# Lecture notes: a nanobody interface on an assembly factor

The target is NADH dehydrogenase [ubiquinone] 1 alpha subcomplex assembly factor 3 from Pleomorphomonadaceae, possibly one domain of it.

Target sequence: MKLFGPRGRPLERREQHLPEQVPVDAYGNGGFRFGGMSHRGSILILPSGVHGWAAVTPADITADSLALVLDEAAGLDMLLVGTGNDLVPLKRDAADSLREHGVKHEAMSTGAAVRLFNVMLGERRRFAAALLAVD

Starting nanobody, numbered straight along the chain: QVQLVESGGGLVQAGGSLRLSCAASGSTFTIYLSGWYRQAPGKQRELVAAISSSGSIEYADSVKGRFTISRDNAKNTVYLQMNSLKPGDTAVYYCNLIARVGGRVKEYWGQGTQVTVSS

The structures are computed models, and every effect on binding described here comes from a computed interface score, not from an experiment.

## CDR1 against the target helix

The first candidate carries one substitution, L to A at position 33. L33 sits in CDR1 of the binder, where its nonpolar side chain packs against R115, L116 and V119 on a target helix. Once A33 is in the sequence, affinity is predicted to be about unchanged, so the starting design remains the baseline. In the model the binder takes a different pose, and A33 keeps only the contact with R115. The shift in pose may make up for the smaller side chain, though the contacts alone don't settle it.

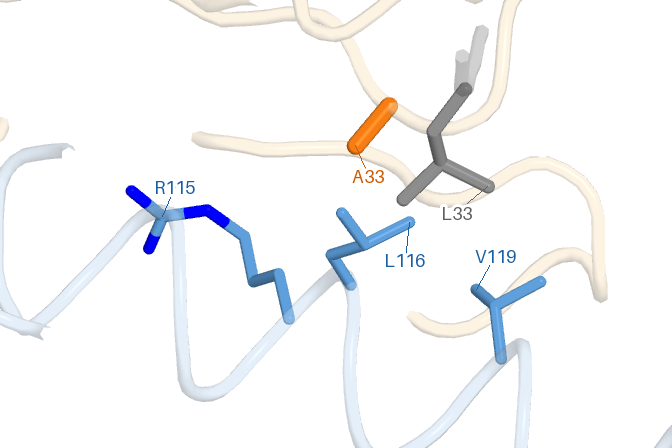
The starting design's side chain at position 33 in gray and the L33A side chain in orange, with target residues R115, L116 and V119 in blue. Only one of the repeated predictions is pictured each time, with dashes for its possible hydrogen bonds; the discussion ignores those that don't recur across predictions.

The next candidate combines three substitutions: Y to A at position 32, R to G at 100 and R to K at 104. In the baseline, Y32 of CDR1 hydrogen-bonds to target E106 and packs against E106 and L116. R100, in CDR3, forms a salt bridge with the same E106, and R104, also in CDR3, packs against L87 and P89 in a target loop. Under these three changes, predicted binding to the target is far worse, and the baseline stands. The model gives no trustworthy placement for the new side chains. A likely reason is that A32 and G100 together leave E106 without its polar and charged partners, but the three effects can't be separated.

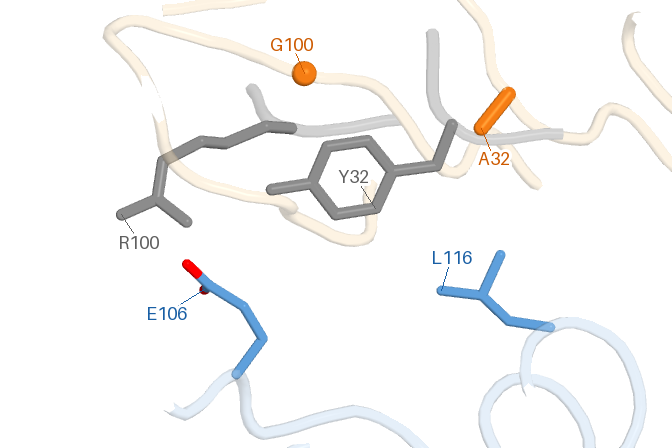
Y32A and R100G, with target residues E106 and L116.

## CDR2 near the end of the helix

Here the substitution is E to S at position 58, in CDR2. E58 makes only slight contact with N118 and V119 of the target. E58S is predicted to improve binding, and it is carried forward into the baseline. The new serine touches V119 just as lightly, so the contacts explain little. One inference is that a negative charge gains nothing beside a nonpolar valine, and that removing it relieves a poor match.

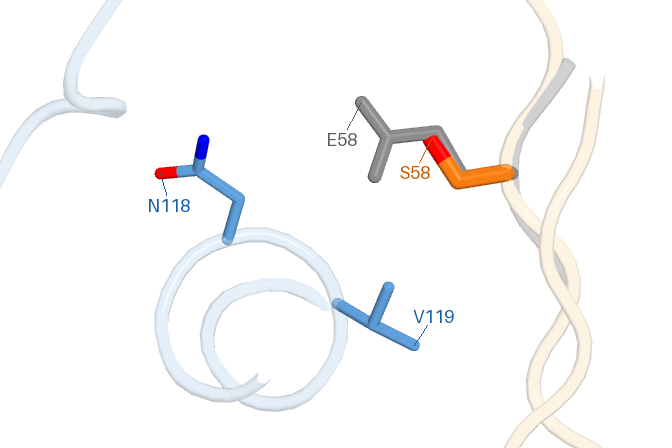
E58S, with target residues N118 and V119.

## CDR1 and CDR3 together

The next candidate changes Y to D at position 32, L to F at 33 and V to I at 105. Y32 and L33 hold the CDR1 contacts already described, while V105 of CDR3 packs against M108 on a target strand. Once all three are in the sequence, affinity is predicted to be far lower, and the baseline is kept. No reliable pose emerges. D32 would bring a negative charge toward E106, which is also negative, so repulsion is a plausible contributor. The parts played by F33 and I105 remain unknown.

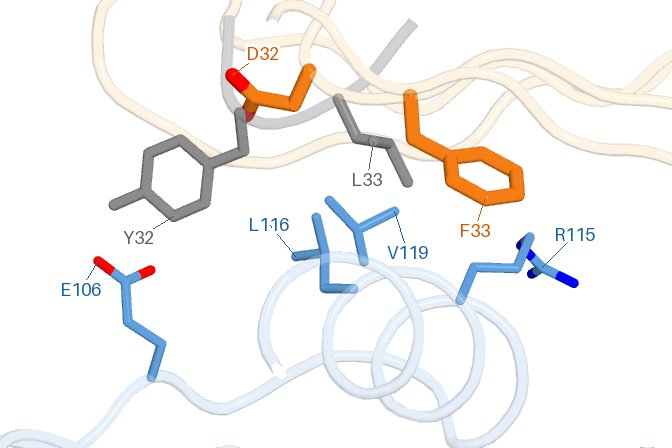
Y32D and L33F, with target residues E106, R115, L116 and V119.

Another triple follows: L to W at position 33, I to V at 98 and R to A at 104. I98, in CDR3, packs against A112 on the target helix, L33 covers R115, L116 and V119, and R104 now packs against L87 alone. Under this combination, binding to the target is predicted to be far worse, and the baseline does not change. Again the model can't place the binder with confidence. Tryptophan is much bulkier than leucine and may crowd the helix, but A104 also gives up a long side chain, and nothing here isolates either effect.

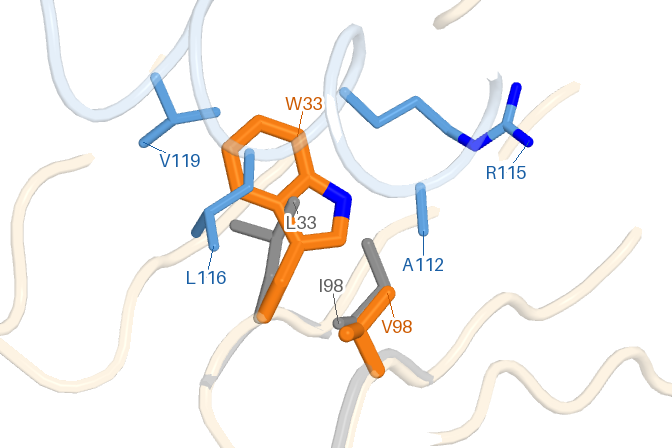
L33W and I98V, with the variant laid onto the earlier design's pose and target residues A112, R115, L116 and V119 drawn.

## The serines facing E123

S to G at position 54 is a single substitution in CDR2. S54 hydrogen-bonds to E123, in a target loop, as do its neighbors S52 and S56. S54G is predicted to have almost no effect on binding, and the baseline keeps its serine. G54 makes no lasting contact with the target. Perhaps the neighboring serines are enough to satisfy E123 in this pose.

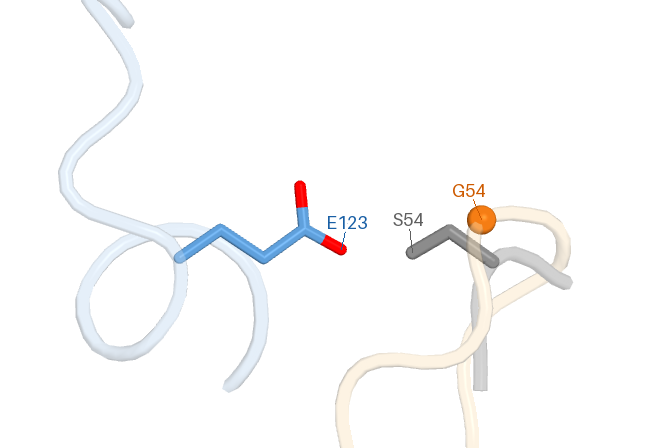
S54G, with target residue E123.

## Position 33 and R115

Now L becomes D at position 33, the same CDR1 site that packs against R115, L116 and V119. Once D33 is in the sequence, affinity is predicted to be far lower, and the baseline holds. Yet D33 does form a salt bridge with R115, and Y37 and N96 of the binder gain hydrogen bonds to that arginine, while Y32 comes to pack against M120. The pose shifts, however, and S52, S54 and S56 all lose their hydrogen bonds to E123. The likely lesson is that one new charge pair doesn't pay for the contacts given up elsewhere.

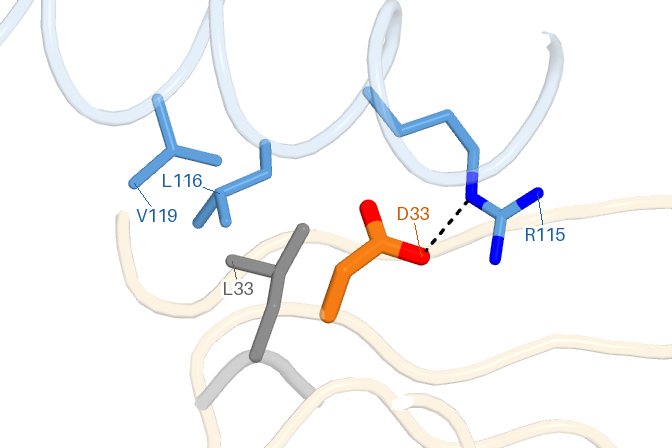
L33D, with target residues R115, L116 and V119.

## CDR3 between E106 and A112

This candidate pairs I to M at position 98 with R to L at 100. I98 packs against A112, and R100 forms the salt bridge with E106. Under the two substitutions, binding to the target is predicted to be far worse, so neither is kept. The model offers no dependable pose. L100 has neither a charge nor a hydrogen-bonding group to offer E106, which may account for much of the loss, though M98 could contribute.

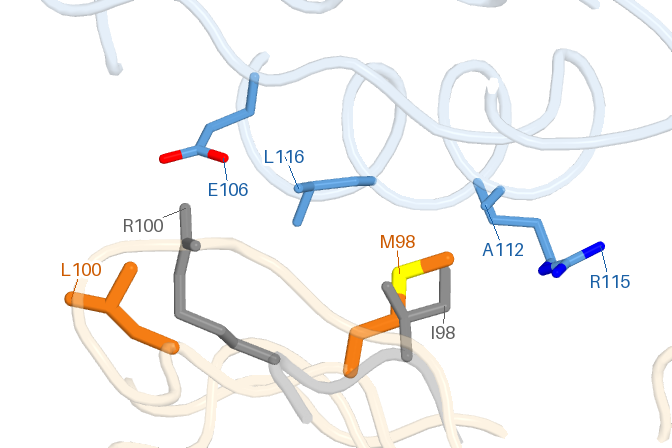
I98M and R100L, with target residues E106, A112, R115 and L116.

Three substitutions come next: Y to E at position 32, S to D at 52 and S to T at 56. Y32 bonds to and packs against E106, S52 hydrogen-bonds to E123, and S56 both hydrogen-bonds to and packs against E123. Together, Y32E, S52D and S56T are predicted to weaken binding severely, and the baseline is retained. The pose is not resolved with any confidence. Two of the changes bring negative charge toward negative target residues, so repulsion is the simplest inference.

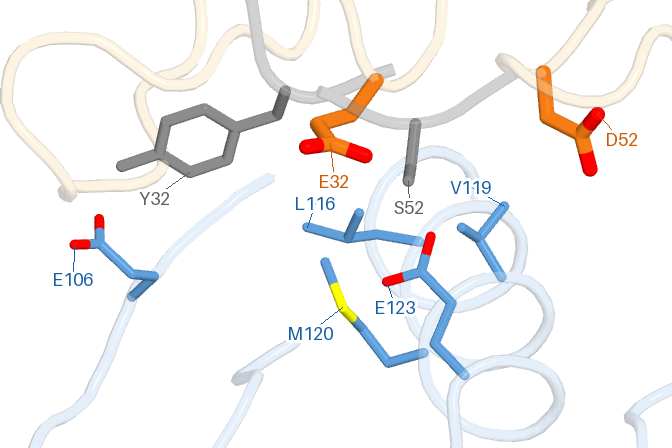
Y32E and S52D, with target residues E106, L116, V119, M120 and E123.

The following candidate has R to K at position 100 and V to G at 105, both in CDR3. R100 supplies the salt bridge to E106, and V105 packs against M108. Once the pair is in the sequence, affinity is predicted to be far lower, and the baseline stays put. K100 keeps a salt bridge with E106 and packs against it too, whereas G105 only grazes L87, A107 and M108. With the charge pair intact, the missing valine side chain is a reasonable suspect, but the pair was not separated.

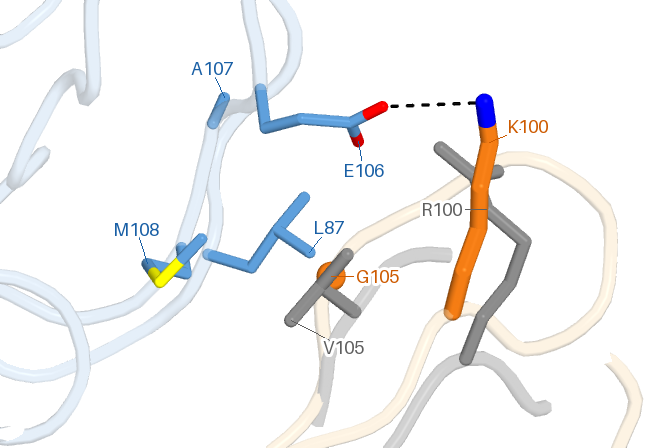
R100K and V105G, with target residues L87, E106, A107 and M108.

S to D at position 52 returns in new company, with I to V at 98 and R to K at 104. The old residues hydrogen-bond to E123, pack against A112 and pack against L87, respectively. Under this trio, binding to the target is predicted to be far worse, and the baseline is unchanged. The modelled pose is too uncertain to read contacts from. D52 would again set like charges near each other at E123, which may be part of the cause.

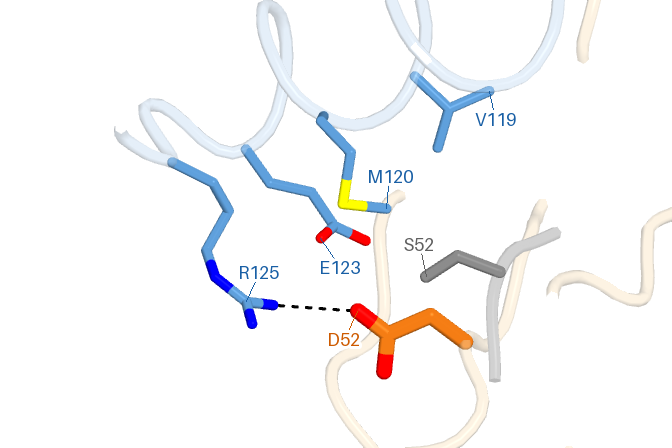
S52D, with target residues V119, M120, E123 and R125.

## CDR2 and CDR3 together

Next, S becomes I at position 54 and E becomes D at 107. S54 hydrogen-bonds to E123, while E107 of CDR3 packs against A112 and forms a salt bridge with R115. S54I with E107D is predicted to weaken binding, plainly but less drastically than many of the combinations above, and the baseline remains. D107 keeps both of the old contacts, and I54 packs against E123. A nonpolar side chain against a charged glutamate is a poor chemical match, which may explain the loss, although the shorter D107 can't be cleared.

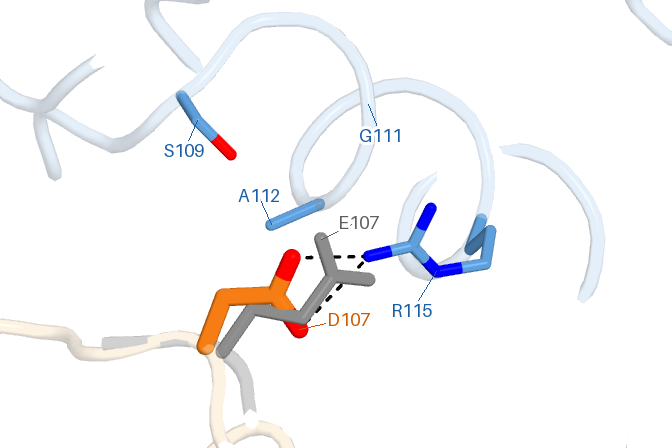
E107D, with target residues S109, G111, A112 and R115.

Another triple has A to M at position 50, R to V at 104 and V to M at 105. A50, in CDR2, only brushes V119, R104 packs against L87, and V105 packs against M108. Once these are in the sequence, affinity is predicted to be far lower, and the baseline carries on. M50 now packs against V119, M105 reaches E106 and M108, and Y37 gains a hydrogen bond to R115. In exchange, V104 hardly meets L87, Y32 loses L116, and W109 loses R115. Larger nonpolar side chains add local contacts here, but perhaps at the expense of their neighbors.

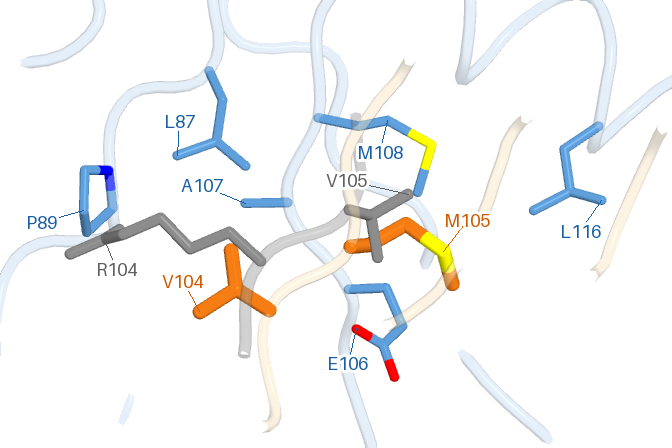
R104V and V105M, with target residues L87, P89, E106, A107, M108 and L116.

## Positions 33 and 100

This candidate changes L to G at position 33 and R to Y at 100. L33 packs against the helix at R115, L116 and V119, and R100 holds the salt bridge with E106. Under the pair, binding to the target is predicted to be better, and both substitutions enter the baseline. Oddly, the direct contacts shrink: G33 only grazes V119, and Y100 only grazes E106. The pose shifts, I98 loses A112, Y37 gains a hydrogen bond to target N118, and Q44 packs against target A26 and hydrogen-bonds to the backbone of target Y27. These new contacts may compensate, but credit can't be divided between the two changes.

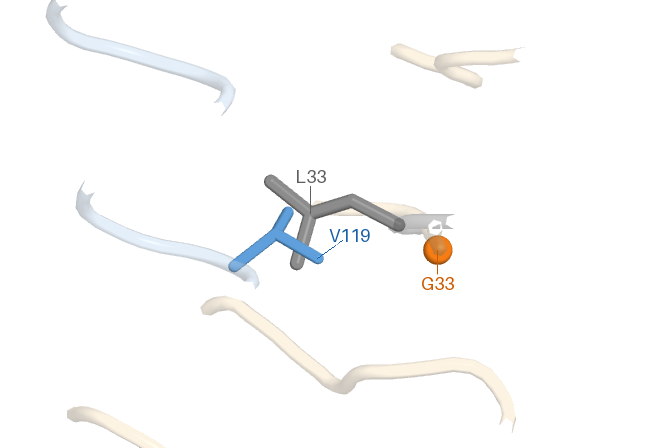
L33G, with the old binder laid onto the new pose and target residue V119 drawn.

## The CDR2 edge in the new pose

S to G at position 54 now appears alone on the new baseline, where S54 again hydrogen-bonds to E123. S54G is predicted to weaken binding severely, and the serine stays. G54 still reaches E123 through a hydrogen bond from its own backbone, but the pose shifts and the contacts of Y37 with N118 and of Q44 with A26 and Y27 disappear. Those losses are the likeliest reason, and they show how far the effect of a substitution depends on its background.

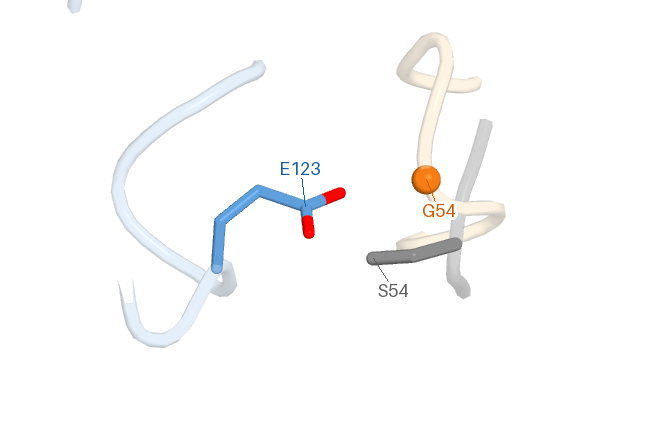
S54G, with target residue E123.

The next candidate joins S to G at position 54 with S to I at 58 and Y to R at 100. S54 hydrogen-bonds to E123, S58 hydrogen-bonds to the backbone of N118, and Y100 barely meets E106. Once all three are in the sequence, affinity is predicted to be higher, and all three are carried forward. The Y37 and Q44 contacts vanish here too, but R100 restores the salt bridge with E106, Y32 hydrogen-bonds to and packs against E106, and S56 hydrogen-bonds to the backbone of V119. G54 bonds to E123 through its backbone, and I58 packs against N118 and V119. Since S54G alone fared badly on this baseline, the other two changes, singly or jointly, probably supply the gain.

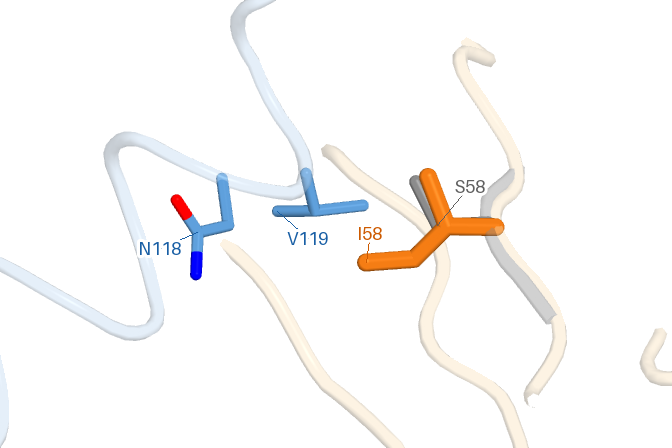
S58I, with the old binder laid onto the new pose and target residues N118 and V119 drawn.

## The whole interface

This last baseline is the best design overall, and it is predicted to bind far better than the starting one. It differs from the start by G33, G54 and I58.

Final nanobody: QVQLVESGGGLVQAGGSLRLSCAASGSTFTIYGSGWYRQAPGKQRELVAAISSGGSIIYADSVKGRFTISRDNAKNTVYLQMNSLKPGDTAVYYCNLIARVGGRVKEYWGQGTQVTVSS

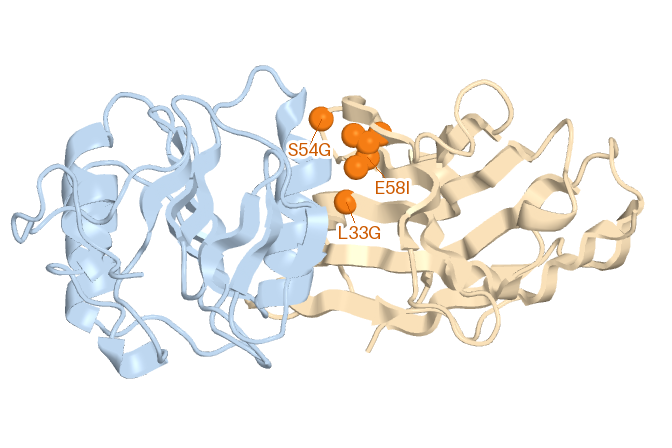
The whole final complex, with the target in pale blue, the binder in pale orange, and the side chains that differ from the start as orange spheres.

## What this target wants from a binder

At E106, the predictions favor Y32 together with a positive residue at position 100. Every candidate with A, D or E at 32 fares far worse, always in company. R100 is in the best design, though Y100 is tolerated alongside G33, so the arginine is helpful rather than strictly required.

Along the helix, position 33 favors a small residue: A is neutral, G appears in an improved pair, and D alone is strongly unfavorable. The bulky F and W appear only in failing combinations. At position 58, near N118 and V119, losing the negative charge helps, and nonpolar I suits the spot in the final combination.

Near E123, the predictions favor small residues that can hydrogen-bond, such as S52, and disfavor added negative charge. Position 54 depends on its background: G is neutral, harmful or part of a gain, while nonpolar I appears in a weaker pair.

In CDR3, the safest course is to keep I98 against A112, R104 against L87, V105 against M108, and E107 paired with R115. Every candidate that changes one of them is predicted to be worse, but none of these changes was tested alone, so their individual importance remains uncertain.